# Editing an antibody Fv against a DUF4333 domain-containing protein

The target is a DUF4333 domain-containing protein from Mycobacteriaceae.

Target sequence: MMRVRVGAAVLMGLVALSPAACSSKTTVKSDDAAKQVVKLVSDQNKFTPTDVKCPSDVEATKGAQFDCHFTGPRKVQYVAHMKIVKVDGERITCDIKVEKAP

Starting Fv, with VH and VL each numbered sequentially: VH: EVQLVQSGAEVKKPGASVKVSCKASGYTLIDYSIHWVRQAPGQGLEWIGGISLKLELEFYRRKFQGRVTMTADTSTSTVYMELSSLRSEDTAVYYCARTLDTDYIFAYWGQGTLVTVSS VL: DVQVTQSPSSLSASVGDRVTITCRSSESLEEDYFPSGLSWYLHKPGKAPQLLIYEASTLQSGVPDRFSGSGSGTDFTLTISSLQPEDFATYYCQQYFFTPPTFGQGTKVEIK

Structure prediction before any mutation:
């Protein structure tokens, strides 16, 4: 179940259903995280990123942080800082903050 | 003291465009978003979109995409909203507003700009 | 889009009355770890809107404490504990939990 919070900068929302864990840990699927970034950006802009890249092997635990990268309008590079704030069974809630990449 | 001062009233024909300005002072323009909200006669408030200079991103309500453009001139601390292909239902008071923080909480507002679209 | 609907659409009241305005959201505005994404505005003809309440219940700086907000989930309330002559206005709720942010249709408060 996904809930998205709106802010002046994108702040919130990801529910990822992780596949069965390898070595007894559940991880965030990078493709699911990328889809949520695409949805968030495209819902707020007349632009759909096609190159969102998120890391694999992120442990699905409260406090885990990871960065996704994408190209926005006018070829500006962005980073989406993801922080897992809650894991509730199959539901992962993330805080998302977008910045221009260095 | 945060202030947003808008350009004056406009009268336009259907099919024309209007560009409304919003000059910001009392804060660092790049640190906050500026959004645009309108009120048609006898109607409520309607969010149009916004611009974040920090992110270099514009946010438009879907019904206005294709007709609205938001830009900024940092040298004059001024944000602009241009609405094209005007229709009579675009007659409204247009407000610029700055957020309280990074959310869509509109704490500071310009005085409003009446745009009248008539034949 | 998430809709917010106010009740009543208008009301008449006297100075000193307690006034209650409700706002109902088509989707829950509640999530663990996040404040409720609901604000209230006052709008008088010829003037800019004024932020009263954000995060459902947080009073904006400079707003008199006769204004208060409450509620969670889908149901929210603005209360004016003792209506003053300057409180004649139209009041709007706004949800900002989901994109795009949306406003209620407004509640016009008229002083008898």
């Amino acid at each position: 179940m996904m809930r998205v919070r709106v802010g002046a900068a994108v702040l919130m929302g990801l529910v990822a259903l992780s596949p069965a864990a390898c070595s007894s840990k559940t991880t965030v699927k990078s493709d699911d995280a990328a889809k949520q970034v695409v949805k968030l950006v495209s819902d707020q802009n007349k632009f759909t990123p096609t190159d969102v890249k998120c890391p694999s092997d992120v442990e699905a635990t409260k406090g885990a942080q990871f960065d996704c990268h994408f190209t926005g309008p006018r070829k500006v590079q962005y980073v989406a800082h993801m922080k897992i704030v809650k894991v509730d069974g199959e539901r992962i809630t993330c805080d998302i903050k977008v910045e221009k990449a260095p | 003291e945060v202030q947003l001062v808008q350009s004056g009233a406009e009268v336009k024909k259907p099919g024309a465009s209007v560009k409304v300005s919003c000059k910001a002072s009392g804060y660092t323009l790049i640190d906050y978003s500026i959004h645009w909200v309108r009120q048609a006669p006898g109607q409520g408030l309607e969010w149009i979109g916004g611009i974040s200079l920090k992110l270099e991103l514009e946010f438009y309500r879907r019904k206005f995409q294709g007709r609205v453009t938001m830009t900024a001139d940092t040298s004059t601390s001024t944000v602009y909203m241009e609405l094209s292909s005007l229709r009579s239902e675009d007659t409204a008071v247009y407000y610029c507003a700055r957020t309280l923080d990074t959310d869509y909480i509109f704490a500071y507002w310009g005085q409003g700009t009446l745009v009248t679209v008539s034949s | 889009d998430v809709q917010v609907t106010q009740s009543p659409s208008s009301l008449s009241a006297s100075v000193g009355d307690r006034v209650t305005i409700t706002c109902r959201s088509s989707e829950s505005l509640e999530e663990d770890y996040f404040p409720s994404g609901l604000s209230w505005y006052l709008h008088k003809p010829g003037k800019a809107p004024q932020l009263l309440i954000y995060e459902a219940s947080t009073l904006q700086s400079g707003v008199p404490d006769r204004f208060s907000g409450s509620g969670s989930g889908t149901d929210f309330t603005l209360t004016i504990s003792s209506l003053q002559p300057e409180d004649f206005a139209t009041y709007y709720c706004q949800q900002y939990f989901f994109t795009p942010p949306t406003f209620g249709q407004g509640t016009k408060v008229e002083i008898k």

All structures and effects on binding described here are computed predictions, not laboratory measurements.

## VH Asp103Leu

According to the prediction, VH Asp103Leu makes the binder worse at holding the target. In the starting design, this CDR-H3 aspartate forms a salt bridge with target Arg5. Leucine is similarly branched but uncharged, so the missing carboxylate may be responsible, although the mutant cannot be placed reliably enough to tell. The starting design remains the incumbent, the best design so far and the one on which the next mutant is built.

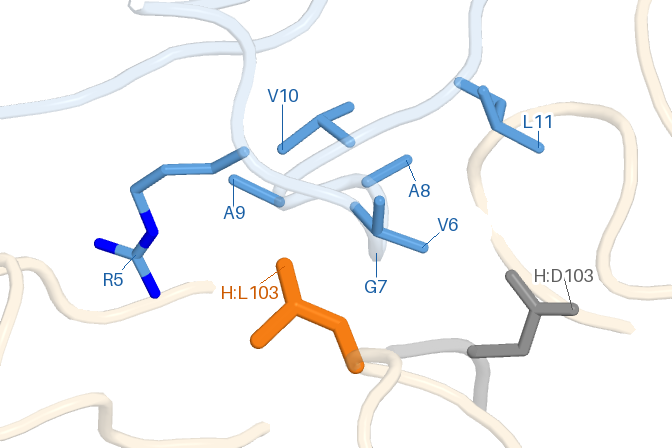
VH Asp103Leu, with the old side chain in gray, the new one in orange and target residues Arg5 through Leu11 in blue. The close-ups each come from a single predicted structure, whose polar contacts are dashed; the text goes by what most predictions agree on, which may be fewer bonds.

## VH Asp103Tyr and VL Glu31Asn

Once VH Asp103Tyr and VL Glu31Asn are introduced together, the binder is predicted to hold the target far more loosely. In the incumbent, VH Asp103 pairs with target Arg5, while VL Glu31 in CDR-L1 lies against target Arg3 and forms a salt bridge with it. The mutant lacks both negative charges and has no dependable modelled pose. This comparison alone cannot divide the loss between the edits, and neither is kept.

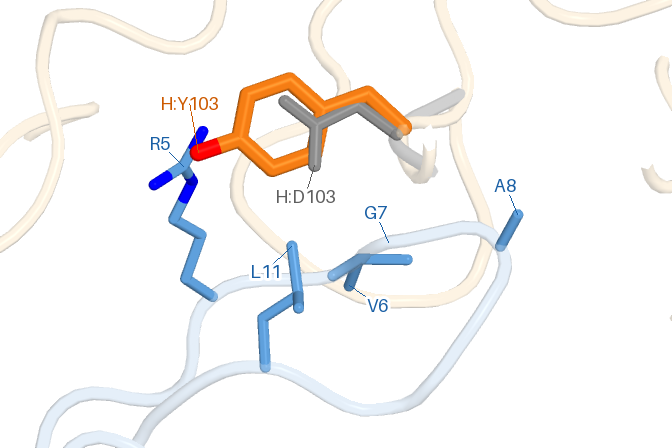
VH Asp103Tyr, overlaid on the incumbent's pose, with target Arg5, Val6 and Leu11.

## VL Glu31Asn

Benchmarked against the incumbent, VL Glu31Asn alone ranks far lower for predicted binding. This edit is therefore enough for a large loss. Asparagine is shorter than glutamate and neutral, so it cannot preserve the salt bridge to target Arg3. The mutant's placement is uncertain, suggesting that this pairing helps anchor the starting pose. The incumbent stands.

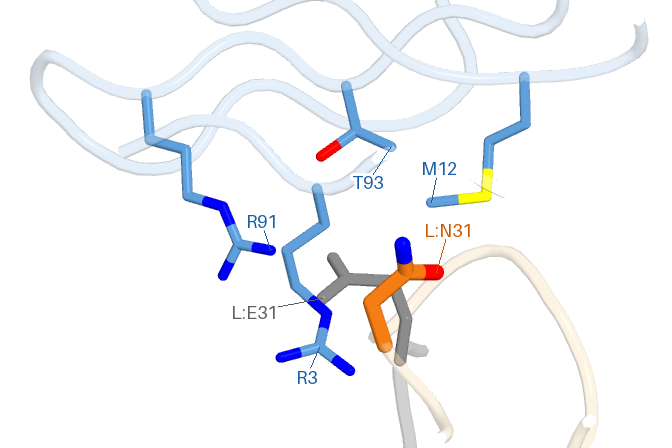
VL Glu31Asn, overlaid on the incumbent's pose, with target Arg3, Met12, Arg91 and Thr93.

## VL Glu31Arg

For VL Glu31Arg, the model reports impaired binding. The edit reverses the charge that pairs with target Arg3, and again no trustworthy pose emerges. Repulsion is an incomplete explanation, because neutral asparagine fares even worse. The likelier common cause is loss of the salt bridge, and glutamate stays.

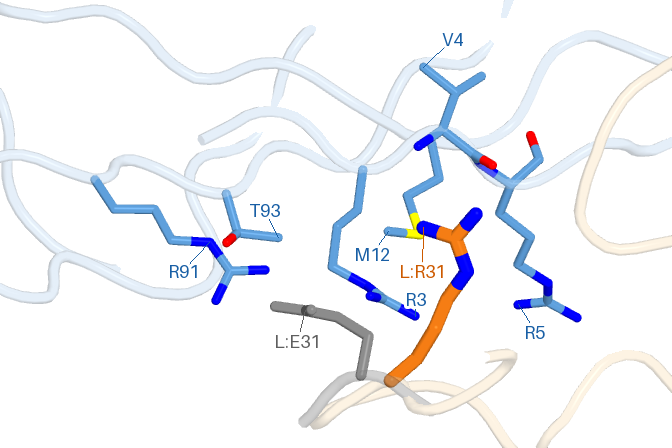
VL Glu31Arg, overlaid on the incumbent's pose, with target Arg3, Arg5 and Arg91.

## VH Tyr104Leu

Per the model, VH Tyr104Leu probably leaves recognition of the target intact. The CDR-H3 tyrosine rests against target Val6, whereas leucine finds no lasting partner. As the pose shifts, VH Thr102 gains a backbone-to-backbone hydrogen bond with target Val6, and VL Tyr33 meets target Lys62. These contacts may offset the loss of the ring, but a tie leaves the incumbent in place.

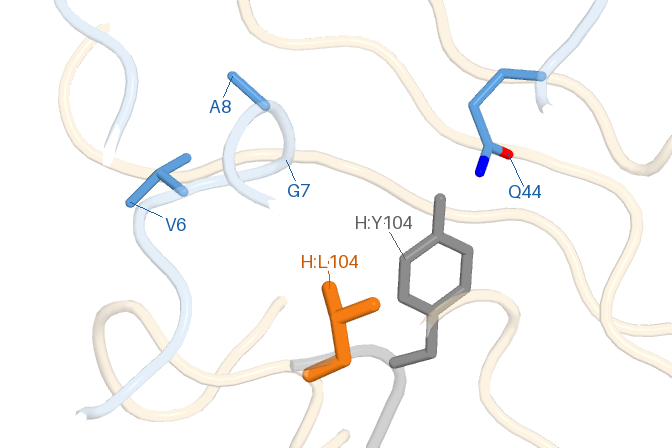
VH Tyr104Leu with target Val6, Gly7, Ala8 and Gln44.

## VL Phe98Tyr

According to the prediction, VL Phe98Tyr makes the binder about as good as before at holding the target. The CDR-L3 phenylalanine only grazes target Arg3 and Val4, and tyrosine makes no persistent contact. The binder shifts, bringing VL Tyr33 against target Lys83 and separating VH Leu55 from target Ala9. The salt bridge from VH Asp103 to target Arg5 also disappears, so it seems dispensable in this pose. The edit is not kept.

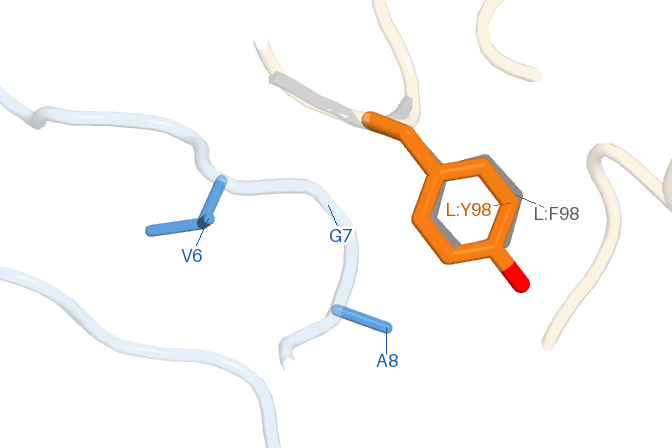
VL Phe98Tyr, with the incumbent overlaid on the new pose, beside target Val6, Gly7 and Ala8.

## VH His35Phe and VH Thr102Asp

Once VH His35Phe and VH Thr102Asp are introduced together, the binder is predicted to hold the target more tightly. In CDR-H1, histidine has no stable target contact, while phenylalanine brushes target Val6. In CDR-H3, threonine skims target Gly7 and Ala8, while aspartate sits more firmly against Gly7.

Elsewhere, VH Leu57 and Phe59 settle against target Asn45, and VL Phe34 reaches target Leu14. Closer packing across several loops may explain the gain, but neither edit can be credited alone. Both enter the new incumbent.

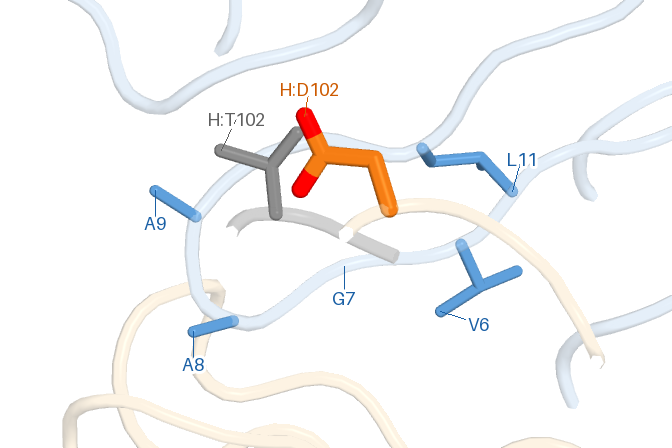
VH Thr102Asp with target Val6, Gly7, Ala8, Ala9 and Leu11.

## VH Glu58Gln

Compared with the incumbent, VH Glu58Gln ranks lower for predicted binding. This CDR-H2 glutamate forms a salt bridge with target Arg74, and its backbone hydrogen-bonds to target Asn45. Glutamine keeps the backbone bond but loses the bridge, and the bond from the VH Glu56 backbone to target Tyr78 also goes. Because the two side chains are nearly the same size, charge is the likely cause. Glutamate is retained.

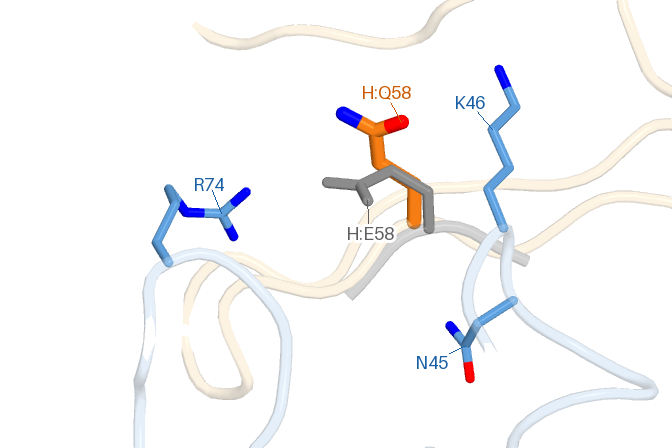
VH Glu58Gln with target Asn45, Lys46 and Arg74.

## VH Ser33Ala

For VH Ser33Ala, the model reports improved binding. The CDR-H1 serine lightly touches target Val6, Gly7 and Ala8, while alanine has no regular contact. Farther away, VH Gln65 gains a hydrogen bond to the backbone of target Asp43, and VL Asp32 gains a salt bridge with target Lys62. VH Leu55 leaves target Leu11, and VH Phe59 leaves target Gln44 and Asn45.

The benefit appears indirect: removing the hydroxyl may let the surrounding loops settle differently. This mutant becomes the incumbent.

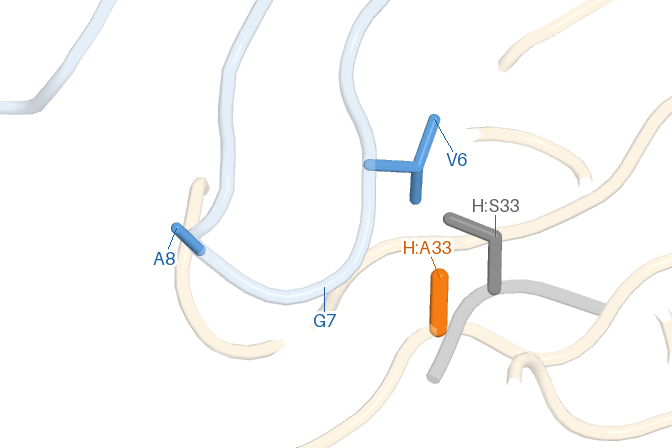
VH Ser33Ala with target Val6, Gly7 and Ala8.

## VH Lys54Glu

Per the model, VH Lys54Glu probably leaves recognition about the same. The CDR-H2 lysine lies against target Ala9, whereas glutamate hydrogen-bonds through its backbone to target Lys100. Neither forms a salt bridge with the target, which may be why reversing the charge matters so little. The incumbent is unchanged.

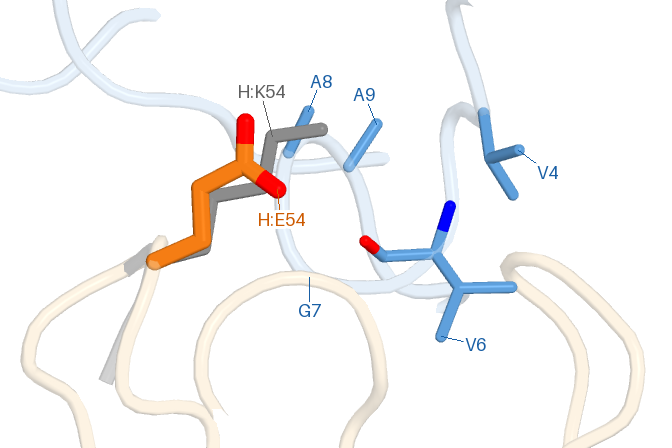
VH Lys54Glu with target Val4 and Val6 through Ala9.

## VL Phe34Arg

According to the prediction, VL Phe34Arg makes the binder better at holding the target. The CDR-L1 phenylalanine touches target Arg3, Arg5 and Asp95. Arginine instead forms a salt bridge with that aspartate, the pose shifts, and VH Phe59 regains target Gln44. Giving an acidic target residue a complementary charge plausibly outweighs the lost ring contacts. The edit is carried forward.

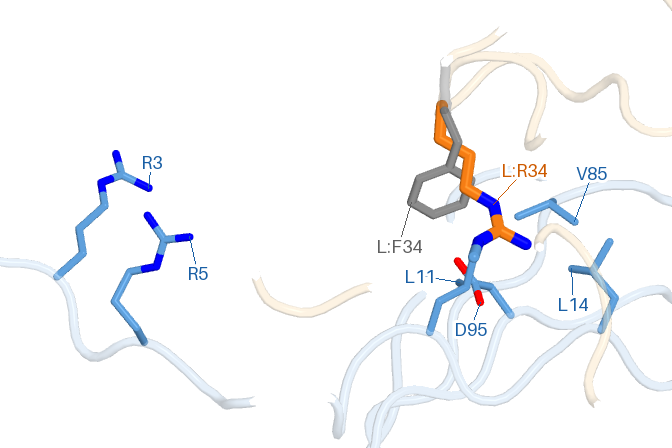
VL Phe34Arg with target Arg3, Arg5, Val85 and Asp95.

## VH Phe35Arg

Once VH Phe35Arg is introduced, the binder is predicted to hold the target far more loosely. Neither side chain consistently touches the target, yet VH Leu57, Gln65 and Tyr104 lose contacts with target Asn45, Lys46 and Gln44, respectively. New packing of VH Leu55 and Phe59 against target Gly7 and Ala8 does not compensate. This position usually lies near the junction of VH and VL, where a long, charged side chain could disturb support for the loops. The edit is dropped.

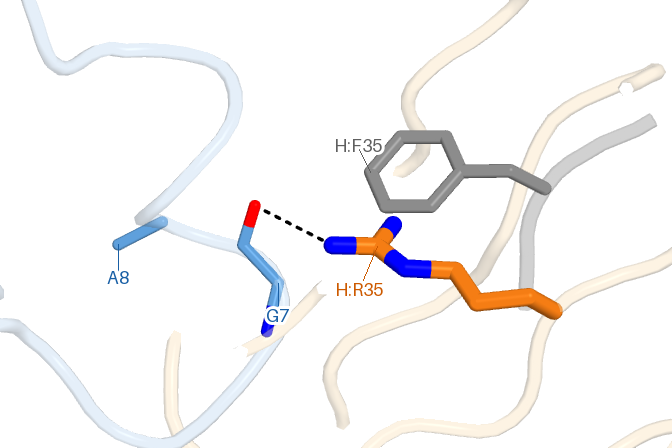
VH Phe35Arg with target Gly7 and Ala8.

## VH Phe35Met

Benchmarked against the incumbent, VH Phe35Met ranks far lower for predicted binding. Methionine reaches target Ala8, a contact phenylalanine lacks, but VH Leu57 parts from target Asn45 and VL Tyr33 from target Lys62. Since methionine is neutral and hydrophobic, charge alone cannot explain this position's sensitivity. The ring's shape may be what matters, and phenylalanine stays.

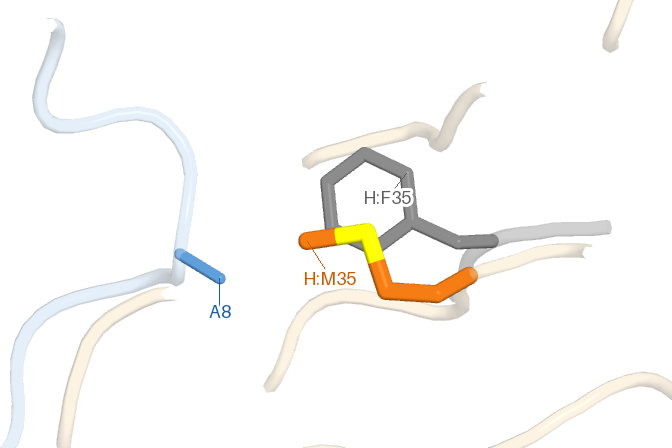
VH Phe35Met with target Ala8.

## VH Phe59His

For VH Phe59His, the model reports severely impaired binding. The CDR-H2 phenylalanine rests on target Gln44. Histidine keeps that contact, touches target Val10 and hydrogen-bonds to its backbone. In the shifted pose, VH Ser52 and Leu57 meet target Val10 and Leu11, but VH Leu57, Gln65 and Tyr104 lose contacts along target Gln44 to Lys46. The polar ring seems to trade a valuable patch for a less useful one. The incumbent stands.

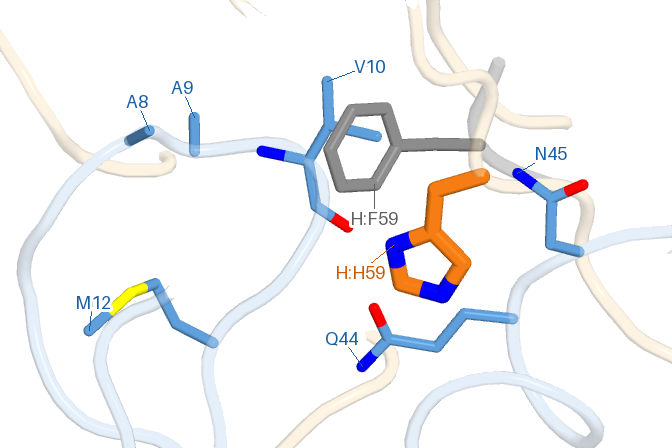
VH Phe59His with target Val10, Met12, Gln44 and Asn45.

## VH Phe35Ile

Per the model, VH Phe35Ile probably impairs recognition greatly. Like phenylalanine, isoleucine makes no sustained target contact. The pose moves, placing VH Tyr104 against target Val6 and VL Phe98 against target Arg3, while VH Leu57, Phe59 and Gln65 lose their packing along target Gln44 to Lys46.

Arginine, methionine and isoleucine here all separate VH Leu57 from target Asn45, suggesting that the flat phenyl ring supports the binding surface from beneath. Phenylalanine is retained.

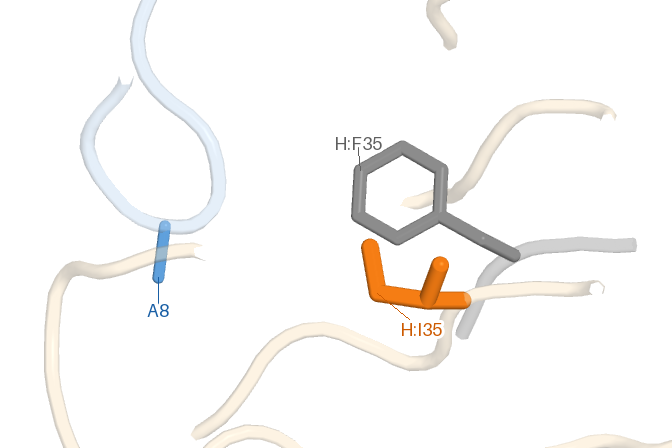
VH Phe35Ile with target Ala8.

## VL Glu31Asn on the current incumbent

According to the prediction, VL Glu31Asn now makes the binder better at holding the target. In this incumbent, VL Glu31 no longer pairs with target Arg3 and simply lies against target Val85. Asparagine preserves that contact and adds a hydrogen bond to target Asp95. VL Arg34 also packs against that aspartate, VL Tyr33 bonds to the backbone of target Gly63, and VH Asp101 packs against target Arg5.

The same edit is very costly in the starting design, and the reversal probably reflects its changed neighbours: a carboxylate suits a nearby arginine, whereas a neutral amide better suits an aspartate. This mutant becomes the incumbent.

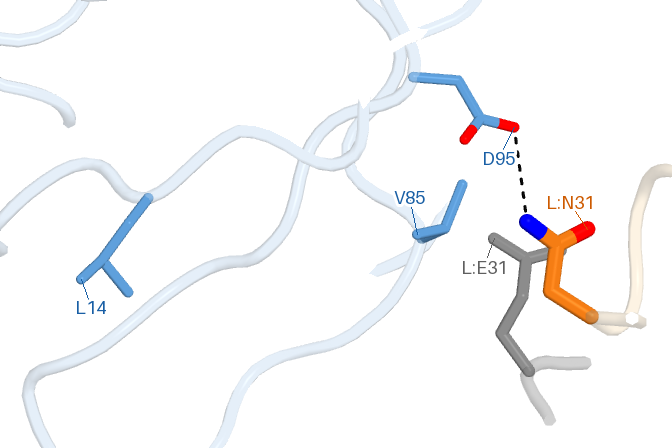
VL Glu31Asn with target Leu14, Val85 and Asp95.

## VL Phe98Met

Once VL Phe98Met is introduced, the binder is predicted to hold the target much as before. Phenylalanine now leans on target Met12, while methionine finds no stable partner, and VH Asp101 loses its salt bridge with target Arg5. The contacts do not explain why these losses cost so little. The edit is not kept.

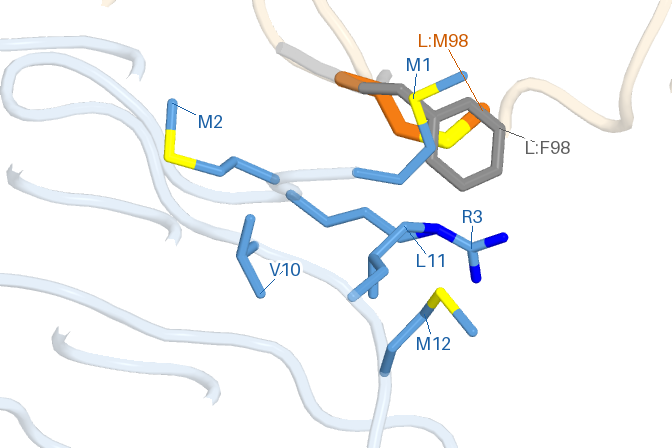
VL Phe98Met with target Met1 through Arg3 and Val10 through Met12.

## The resulting design

The best design overall carries VH Ser33Ala, His35Phe and Thr102Asp with VL Glu31Asn and Phe34Arg. It ranks far above the start for predicted binding, and its interface is modelled with confidence.

Final sequence: VH: EVQLVQSGAEVKKPGASVKVSCKASGYTLIDYAIFWVRQAPGQGLEWIGGISLKLELEFYRRKFQGRVTMTADTSTSTVYMELSSLRSEDTAVYYCARTLDDDYIFAYWGQGTLVTVSS VL: DVQVTQSPSSLSASVGDRVTITCRSSESLENDYRPSGLSWYLHKPGKAPQLLIYEASTLQSGVPDRFSGSGSGTDFTLTISSLQPEDFATYYCQQYFFTPPTFGQGTKVEIK

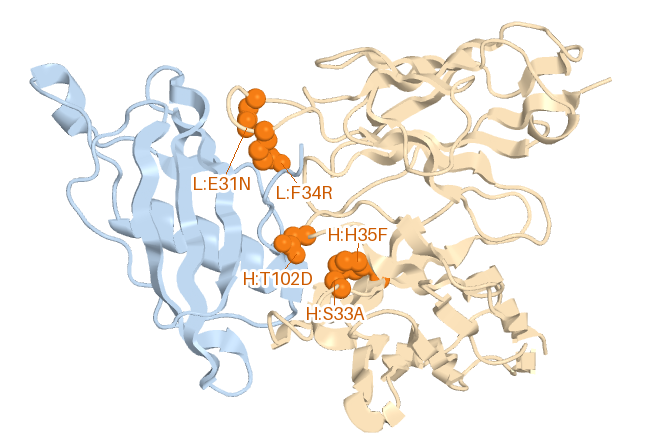
The whole final complex, with the target in pale blue, the binder in pale orange and the side chains that differ from the start as orange spheres.

## What this target wants from a binder

The predictions favor a CDR-H2 that combines acidic and hydrophobic side chains. VH Glu56 and Glu58 pair with target Lys100 and Arg74. VH Leu55 packs against target Ala8 and Glu99, VH Leu57 against target Asn45, Pro73 and Tyr78, and VH Phe59 against target Gln44. Framework residues VH Tyr60, Arg62 and Gln65 extend the hold along target Asp43 to Lys46.

In CDR-H3, the favored design presents aspartates to the target's N-terminal stretch: VH Asp101 pairs with target Arg5, and VH Asp102 bonds to the backbone of target Val6 and Gly7. In CDR-H1, the predictions prefer a small alanine at VH 33 and phenylalanine at VH 35, apparently for indirect support.

In CDR-L1, they favor a neutral amide at VL 31 and a positive charge at VL 34, both facing target Asp95. VL Asp32 pairs with target Lys62, and the VL Tyr33 ring lies against target Lys62, Gly63, Lys83 and Val85. VH 54, VH 104 and VL 98 tolerate the edits tried, without predicted gain.

The predictions argue against neutralizing VH Glu58, putting histidine at VH 59, replacing VH Phe35 with a nonaromatic side chain or, at least in the starting design, exchanging VH Asp103 for leucine. They also caution against carrying a preference from one pose to another: VL 31 favors glutamate when it faces target Arg3, and asparagine when it faces target Asp95.